Designing a minibinder against an Actinomycetes HEPN domain-containing protein

The binder covered a mostly helical surface of the target, a HEPN domain-containing protein from Actinomycetes, where acidic side chains bordered a patch of alanines, leucines and a methionine. All structures and binding outcomes described here were computed, not measured.

Target sequence: MAGTRECNSVVTAGRLSKAVEFFDAAEHLEDEMPNAAGDLFVDAGIAASDVICCVRLGVHSSGGTHSEAITLLRTADSGSEKYLSTLLGLKDKAAYTHQDLSTAECKKMNRAASHLVETAKRVTASASHKPDTEKQRQPDR

Starting binder, 74 residues: SSEKFERVARAIIDVLLRRAGLDGYPPDARAALRSVLSRILRSELGGSPDPQWAERMLERFLEEFEERMRRLLQ

Co-folded model of the target and the binder:
Amino acid sequence: MAGTRECNSVVTAGRLSKAVEFFDAAEHLEDEMPNAAGDLFVDAGIAASDVICCVRLGVHSSGGTHSEAITLLRTADSGSEKYLSTLLGLKDKAAYTHQDLSTAECKKMNRAASHLVETAKRVTASASHKPDTEKQRQPDR
Amino acid sequence: SSEKFERVARAIIDVLLRRAGLDGYPPDARAALRSVLSRILRSELGGSPDPQWAERMLERFLEEFEERMRRLLQ
Repeated sequence: MAGTRECNSVVTAGRLSKAVEFFDAAEHLEDEMPNAAGDLFVDAGIAASDVICCVRLGVHSSGGTHSEAITLLRTADSGSEKYLSTLLGLKDKAAYTHQDLSTAECKKMNRAASHLVETAKRVTASASHKPDTEKQRQPDR
Repeated sequence: SSEKFERVARAIIDVLLRRAGLDGYPPDARAALRSVLSRILRSELGGSPDPQWAERMLERFLEEFEERMRRLLQ
């Protein structure tokens, strides 16, 4: 489909590793370099969104608009899309106004990215630990 | 771990180069980067890595940053 790309477990694991890496880097920069931290929070959130979509839908957003990426994430995990919307909205506002991110905006980006990264970890862990035993389950009294 | 430090350090250098293309290069960027990387190194490798090794590791990444920044500004 236009605006999406198929993914597999290798792509998903690599994207999760990047999401964690970007988030960790952003937190180290947040107090001293908020614009750079904001960029990394957005990168972390996008990578985390890709993980959630890959695990739940088998595809992730690619080459589409912000609105298309947000809609795909809502399909994959209703409620998570507001955090991606927050990240993309604050990045667009900073770019449009040519203004530095405020401390409050950067903290808001931190929390939004944190939620997405934690959600990505949770859905990946659940998919990996789902027992393939439903058919192999023995009768129990 | 040293591997995790290197990945995080490279992510930071990459974003700083990207921001320099957008915002211009602040005159204290090397010192700020050194401060951030030093803090990460202590956090990722425990409280007291060998001081000489730590210094060489920091200088390696700072030299890479400055070389890439110089190429960007040409």

The binder's first helix ran from target E21 and D24, across A25 and L29, to D39 and D43. Its second helix lay against target H28, L29 and E32. Each candidate was built from and compared with the reference, meaning the best design so far. Mutations always refer to the binder.

The first candidate carried I40V, shortening a second-helix isoleucine that rested on target H28. Its predicted engagement with the target intensified, and it became the reference. Valine kept the same contact with one carbon fewer. It may have fitted more comfortably, but the contacts did not explain the gain.

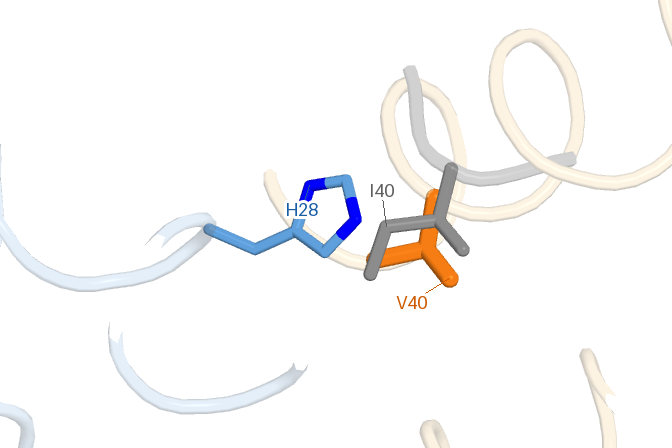
I40V beside target H28, with the old side chain gray, the new one orange and target residues blue. Only one of the repeated predictions is pictured each time, with dashes for its possible hydrogen bonds; the text counts only contacts that most of the models share.

Next came V8Y, R18H and R19L on the first helix. V8 had sat on target A25, both arginines had formed salt bridges with target D39, and R18 had also paired with D43. Predicted affinity declined sharply. No reliable bound arrangement emerged, perhaps because two positive charges facing acids were removed just as a bulky ring was introduced.

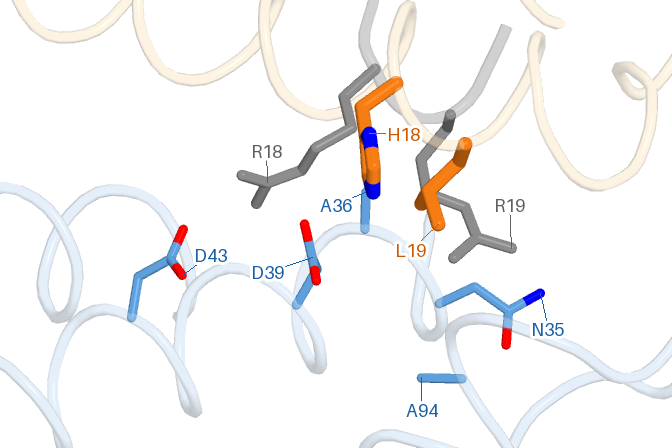
R19L and R18H near target N35, A36, D39 and D43.

Another candidate combined I12M, R19Q and S35R. I12 had lain on target A25 and L29, R19 had contacted N35, A36 and D39, and S35 had grazed E32. Together, the mutations weakened the modelled interaction. M12 additionally reached target H28, R35 paired with E32, and Q19 hydrogen-bonded to the N35 backbone. Losing the salt bridge to target D39 may have outweighed these additions.

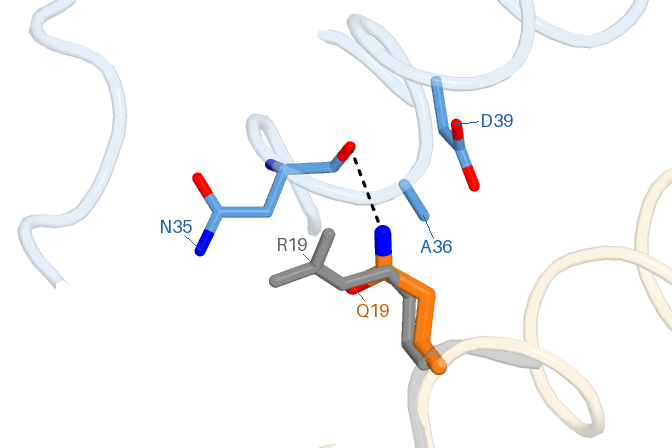
R19Q with target N35, A36 and D39.

V15I, R18Q and R19K altered the valine lying on target A36, D39 and L40, along with both neighbouring arginines. Predicted engagement faded greatly. The binder shifted, with I15 on target F22 and L40, K19 paired with D43, and Q18 without a lasting partner. Further along the helix, contacts with target E21, D24 and A25 disappeared, suggesting that this cluster helped position the whole helix.

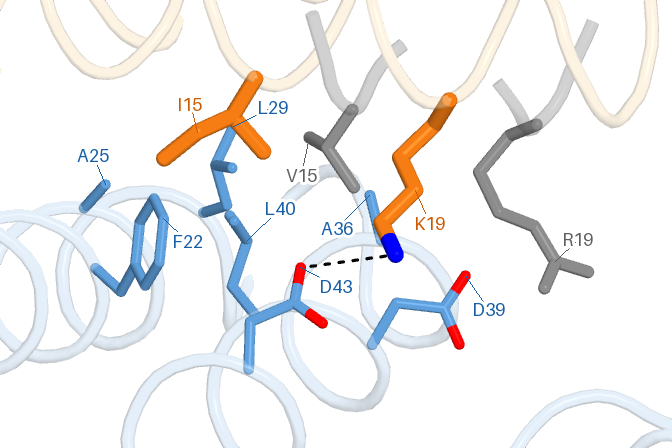
V15I and R19K among target F22, A36, D39, L40 and D43.

V8A, R18M and A32V changed the valine on target A25, the arginine bridging D39 and D43, and a second-helix alanine that brushed M33. Computed affinity fell steeply. The binder had no dependable placement. Reduced packing and a lost charge were both plausible causes, but could not be separated.

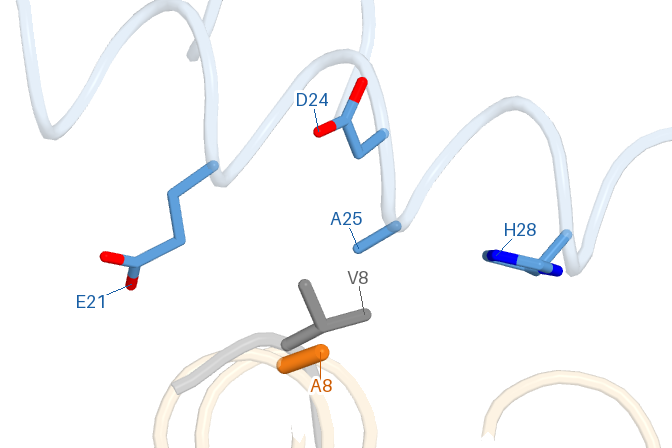
V8A, overlaid on the reference pose, near target E21, D24, A25 and H28.

The following candidate had V15A, S35G and E44R. V15 had covered target A36, D39 and L40, S35 had skimmed E32, and E44 had sat near the like-charged D24. The set was predicted to weaken the interaction. R44 formed a salt bridge with target D24, but A15 retained only L40 and G35 had no stable contact. Thinner packing, or glycine's tendency to loosen helices, may have cost more than the new charge pair offered.

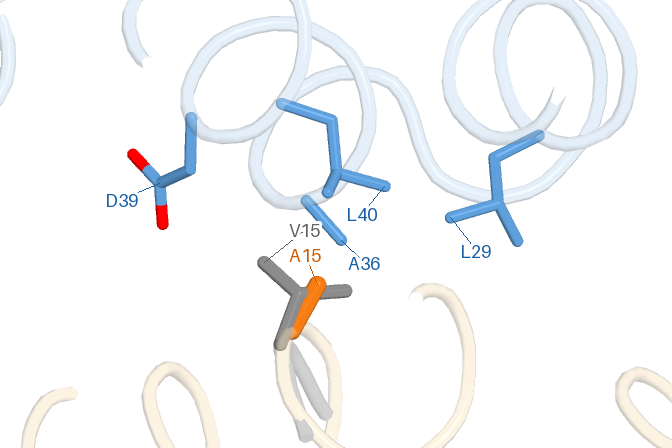
V15A with target L29, A36, D39 and L40.

I12L, V36F and E44D replaced two residues packed against target L29 and the glutamate near target D24. Modelled engagement dropped markedly. No trustworthy pose was found. The phenylalanine may have crowded the interface, although leucine also changed the packing shape and aspartate preserved the unfavourable charge.

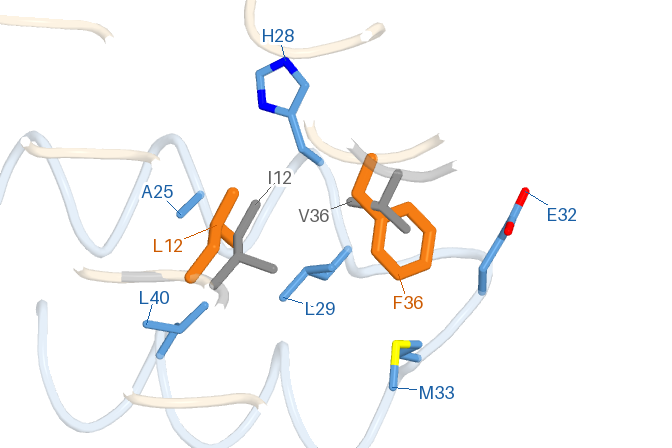
V36F and I12L around target A25, H28, L29, E32 and M33.

R19T, S35N and R39S came together. R19 had paired with target D39, S35 had lightly met E32, and binder R39 had bonded to E32 and the H28 backbone. Predicted affinity declined. T19 still touched target D39 and S39 hydrogen-bonded to H28, while the new asparagine only grazed E32. Both arginine salt bridges were gone, a likely cost on an acidic surface.

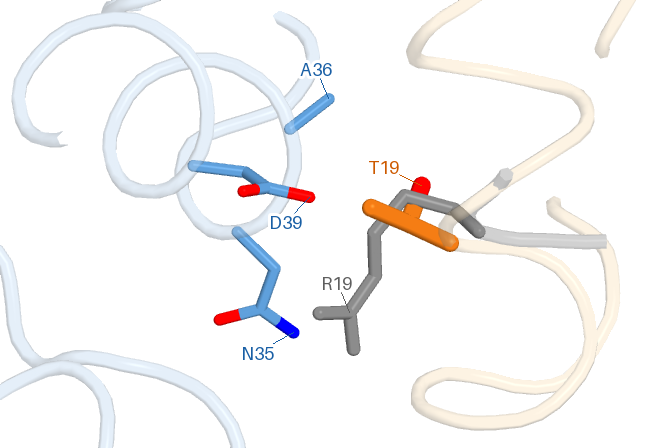
R19T beside target N35, A36 and D39.

D23Y, S35R and E67R involved the serine at the edge of target E32 and two acidic residues with no steady target partner. This combination strengthened the computed interaction and became the reference. R35 paired with target E32, Y23 brushed A95, and R67 in the third helix remained out of contact. Binder V36 gained target H28 and E32, while V15 lost A36 and D39. The more positive overall charge may have suited the site, though no single mutation could be credited.

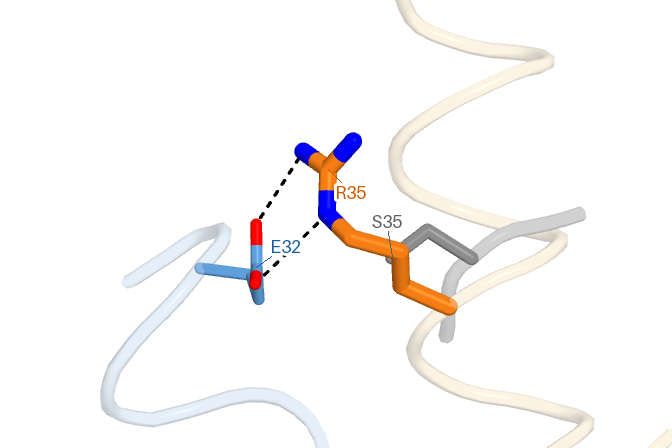
S35R next to target E32.

In L16M, A29V and V36F, the old leucine had rested on target M33, the alanine had grazed it, and the valine had covered H28, L29 and E32. Predicted engagement faded substantially. M16 kept its contact and V29 had none. F36 exchanged target H28 for M33, and R19 lost its packing against D39. The ring may have been too large for the space, as with the earlier V36F candidate.

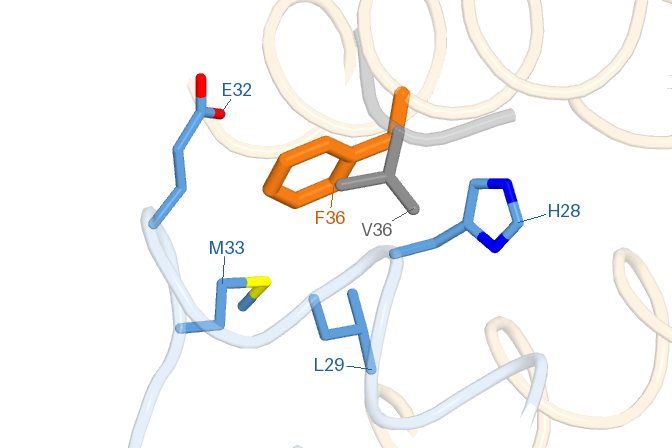
V36F among target H28, L29, E32 and M33.

S2L, V8L and I12M changed a serine without steady contact, the valine on target A25 and the isoleucine on A25 and L29. Computed affinity improved, making this the reference. L8 spread across target E21, D24 and A25, M12 added H28, and L2 stayed off the target. Binder A32 settled onto target M33, and E44 no longer crowded D24. Longer nonpolar side chains probably covered the patch better, although I12M had also appeared in a weaker candidate and was never tested alone.

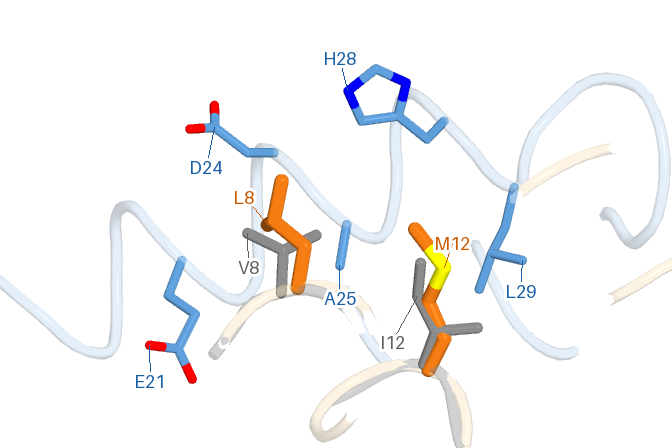
V8L and I12M over target E21, D24, A25, H28 and L29.

R35S restored the original serine in place of the arginine paired with target E32. The predicted interaction was essentially unchanged, and the reference kept R35. Serine made only glancing contact with E32, so the salt bridge appeared dispensable here.

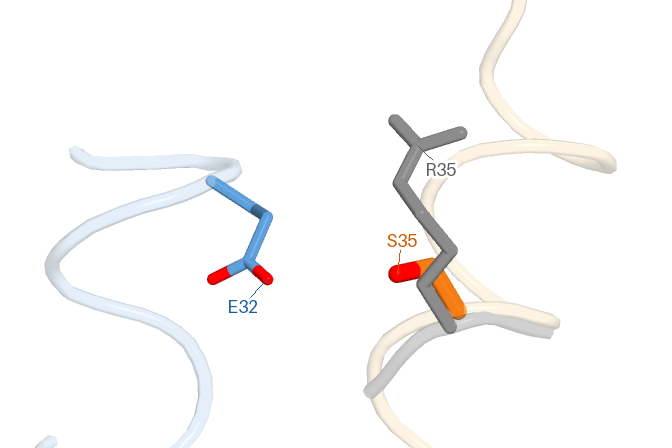
R35S beside target E32.

Y23V, L33Q and R39F replaced residues that by then only skimmed target A95, M33 and H28, respectively. Modelled engagement fell heavily. The prediction gave no credible pose, which such light contacts did not explain. One possibility was that L33 supported the binder's own fold.

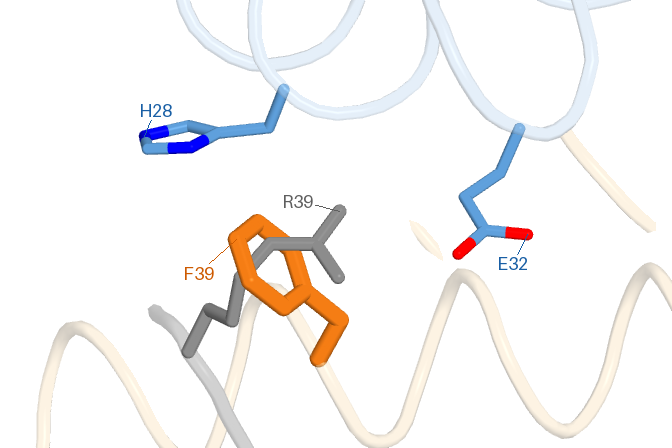
R39F, overlaid on the reference pose, near target H28 and E32.

R19K, R35L and V40A changed the arginines paired with target D39 and E32 and the valine on H28. Predicted affinity went down. K19 preserved the arginine's contacts, L35 lay against target E32 without a charge pair, and A40 still touched H28. Since the E32 bridge had seemed dispensable, lysine's different geometry or alanine's smaller surface were possible causes, but the contacts did not settle it.

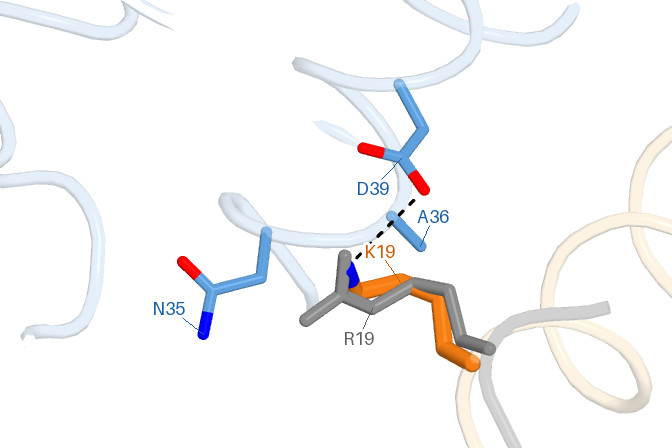
R19K with target N35, A36 and D39.

R39T shortened the second-helix arginine that grazed target H28. It left the computed interaction about where it was and was not carried forward. Threonine made no lasting contact, suggesting that this position contributed little in the reference.

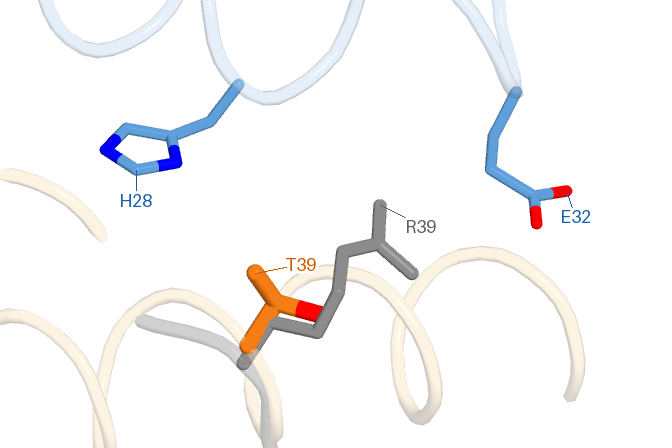
R39T near target H28 and E32.

V15M, R19I and V36L altered the valine on target L40, the arginine paired with D39, and the valine on H28, L29 and E32. Predicted engagement faded severely. No well-defined complex resulted. Enlarging two packed side chains while removing a charge may have disturbed both contacting helices.

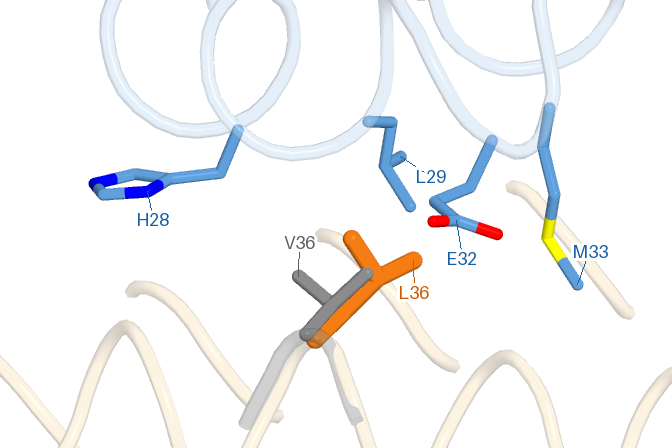
V36L among target H28, L29, E32 and M33.

R7D reversed the charge of an arginine that had paired with target E21 in the starting design and now simply lay against it. Modelled affinity held roughly steady, and the reference stayed. D7 sat near the like-charged E21 with little apparent penalty, perhaps because water screened charges at this end of the site.

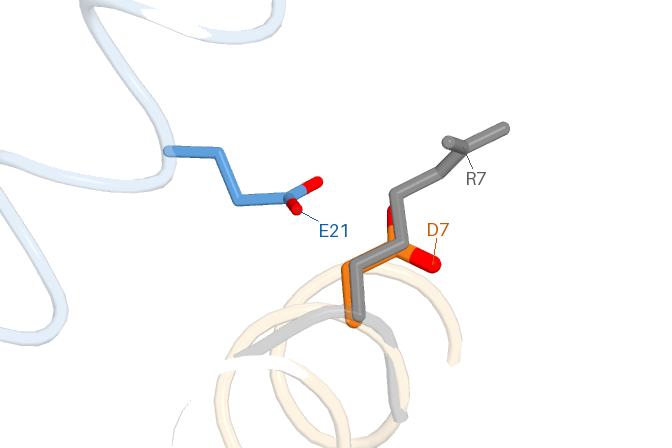
R7D beside target E21.

M12R replaced the methionine spanning target A25, H28 and L29. It greatly weakened the predicted interaction. The binder no longer had a convincing pose. As the sole mutation, it carried the whole effect, probably by forcing a charge onto a largely nonpolar patch.

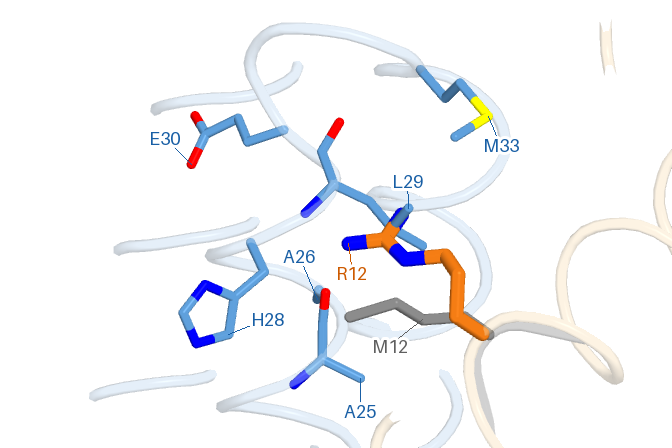
M12R, overlaid on the reference pose, near target A25, H28, L29 and M33.

The best design overall was the reference established by S2L, V8L and I12M, which also retained I40V, D23Y, S35R and E67R. Its interface was modelled with confidence, and its predicted binding was far better than that of the starting design.

Final binder: SLEKFERLARAMIDVLLRRAGLYGYPPDARAALRRVLSRVLRSELGGSPDPQWAERMLERFLEEFERRMRRLLQ

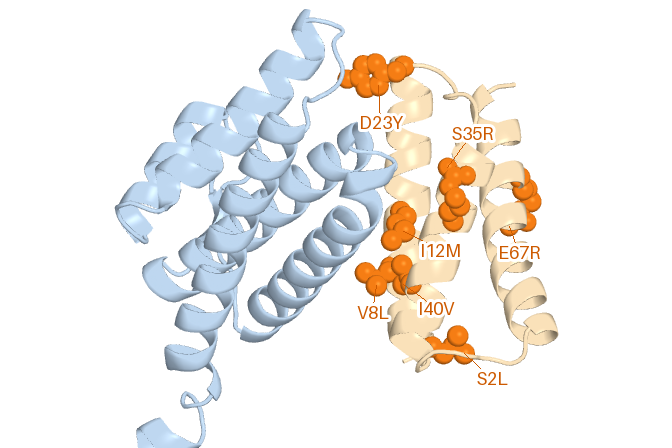
The final complex, with the target pale blue, the binder pale orange and side chains that differ from the start as orange spheres.

The predictions favored a nonpolar centre with positive charges facing the target's aspartates. Binder L8 and M12 covered the patch around target A25, H28 and L29, with V15 on L40 and L16 and A32 on M33. On the second helix, compact valines suited binder positions 36 and 40. Binder K4, R18 and R19 paired with target D24, D43 and D39, respectively. Every candidate that replaced R18, R19 or V15, or enlarged V36, fared worse, though each carried other mutations too, and K4 was never varied. Binder positions 7, 35 and 39 each tolerated losing an arginine, so a nearby acid did not always call for a positive partner. The clearest thing to avoid was arginine at binder position 12, followed, less certainly, by bulk at position 36 and loss of the arginines facing target D39 and D43.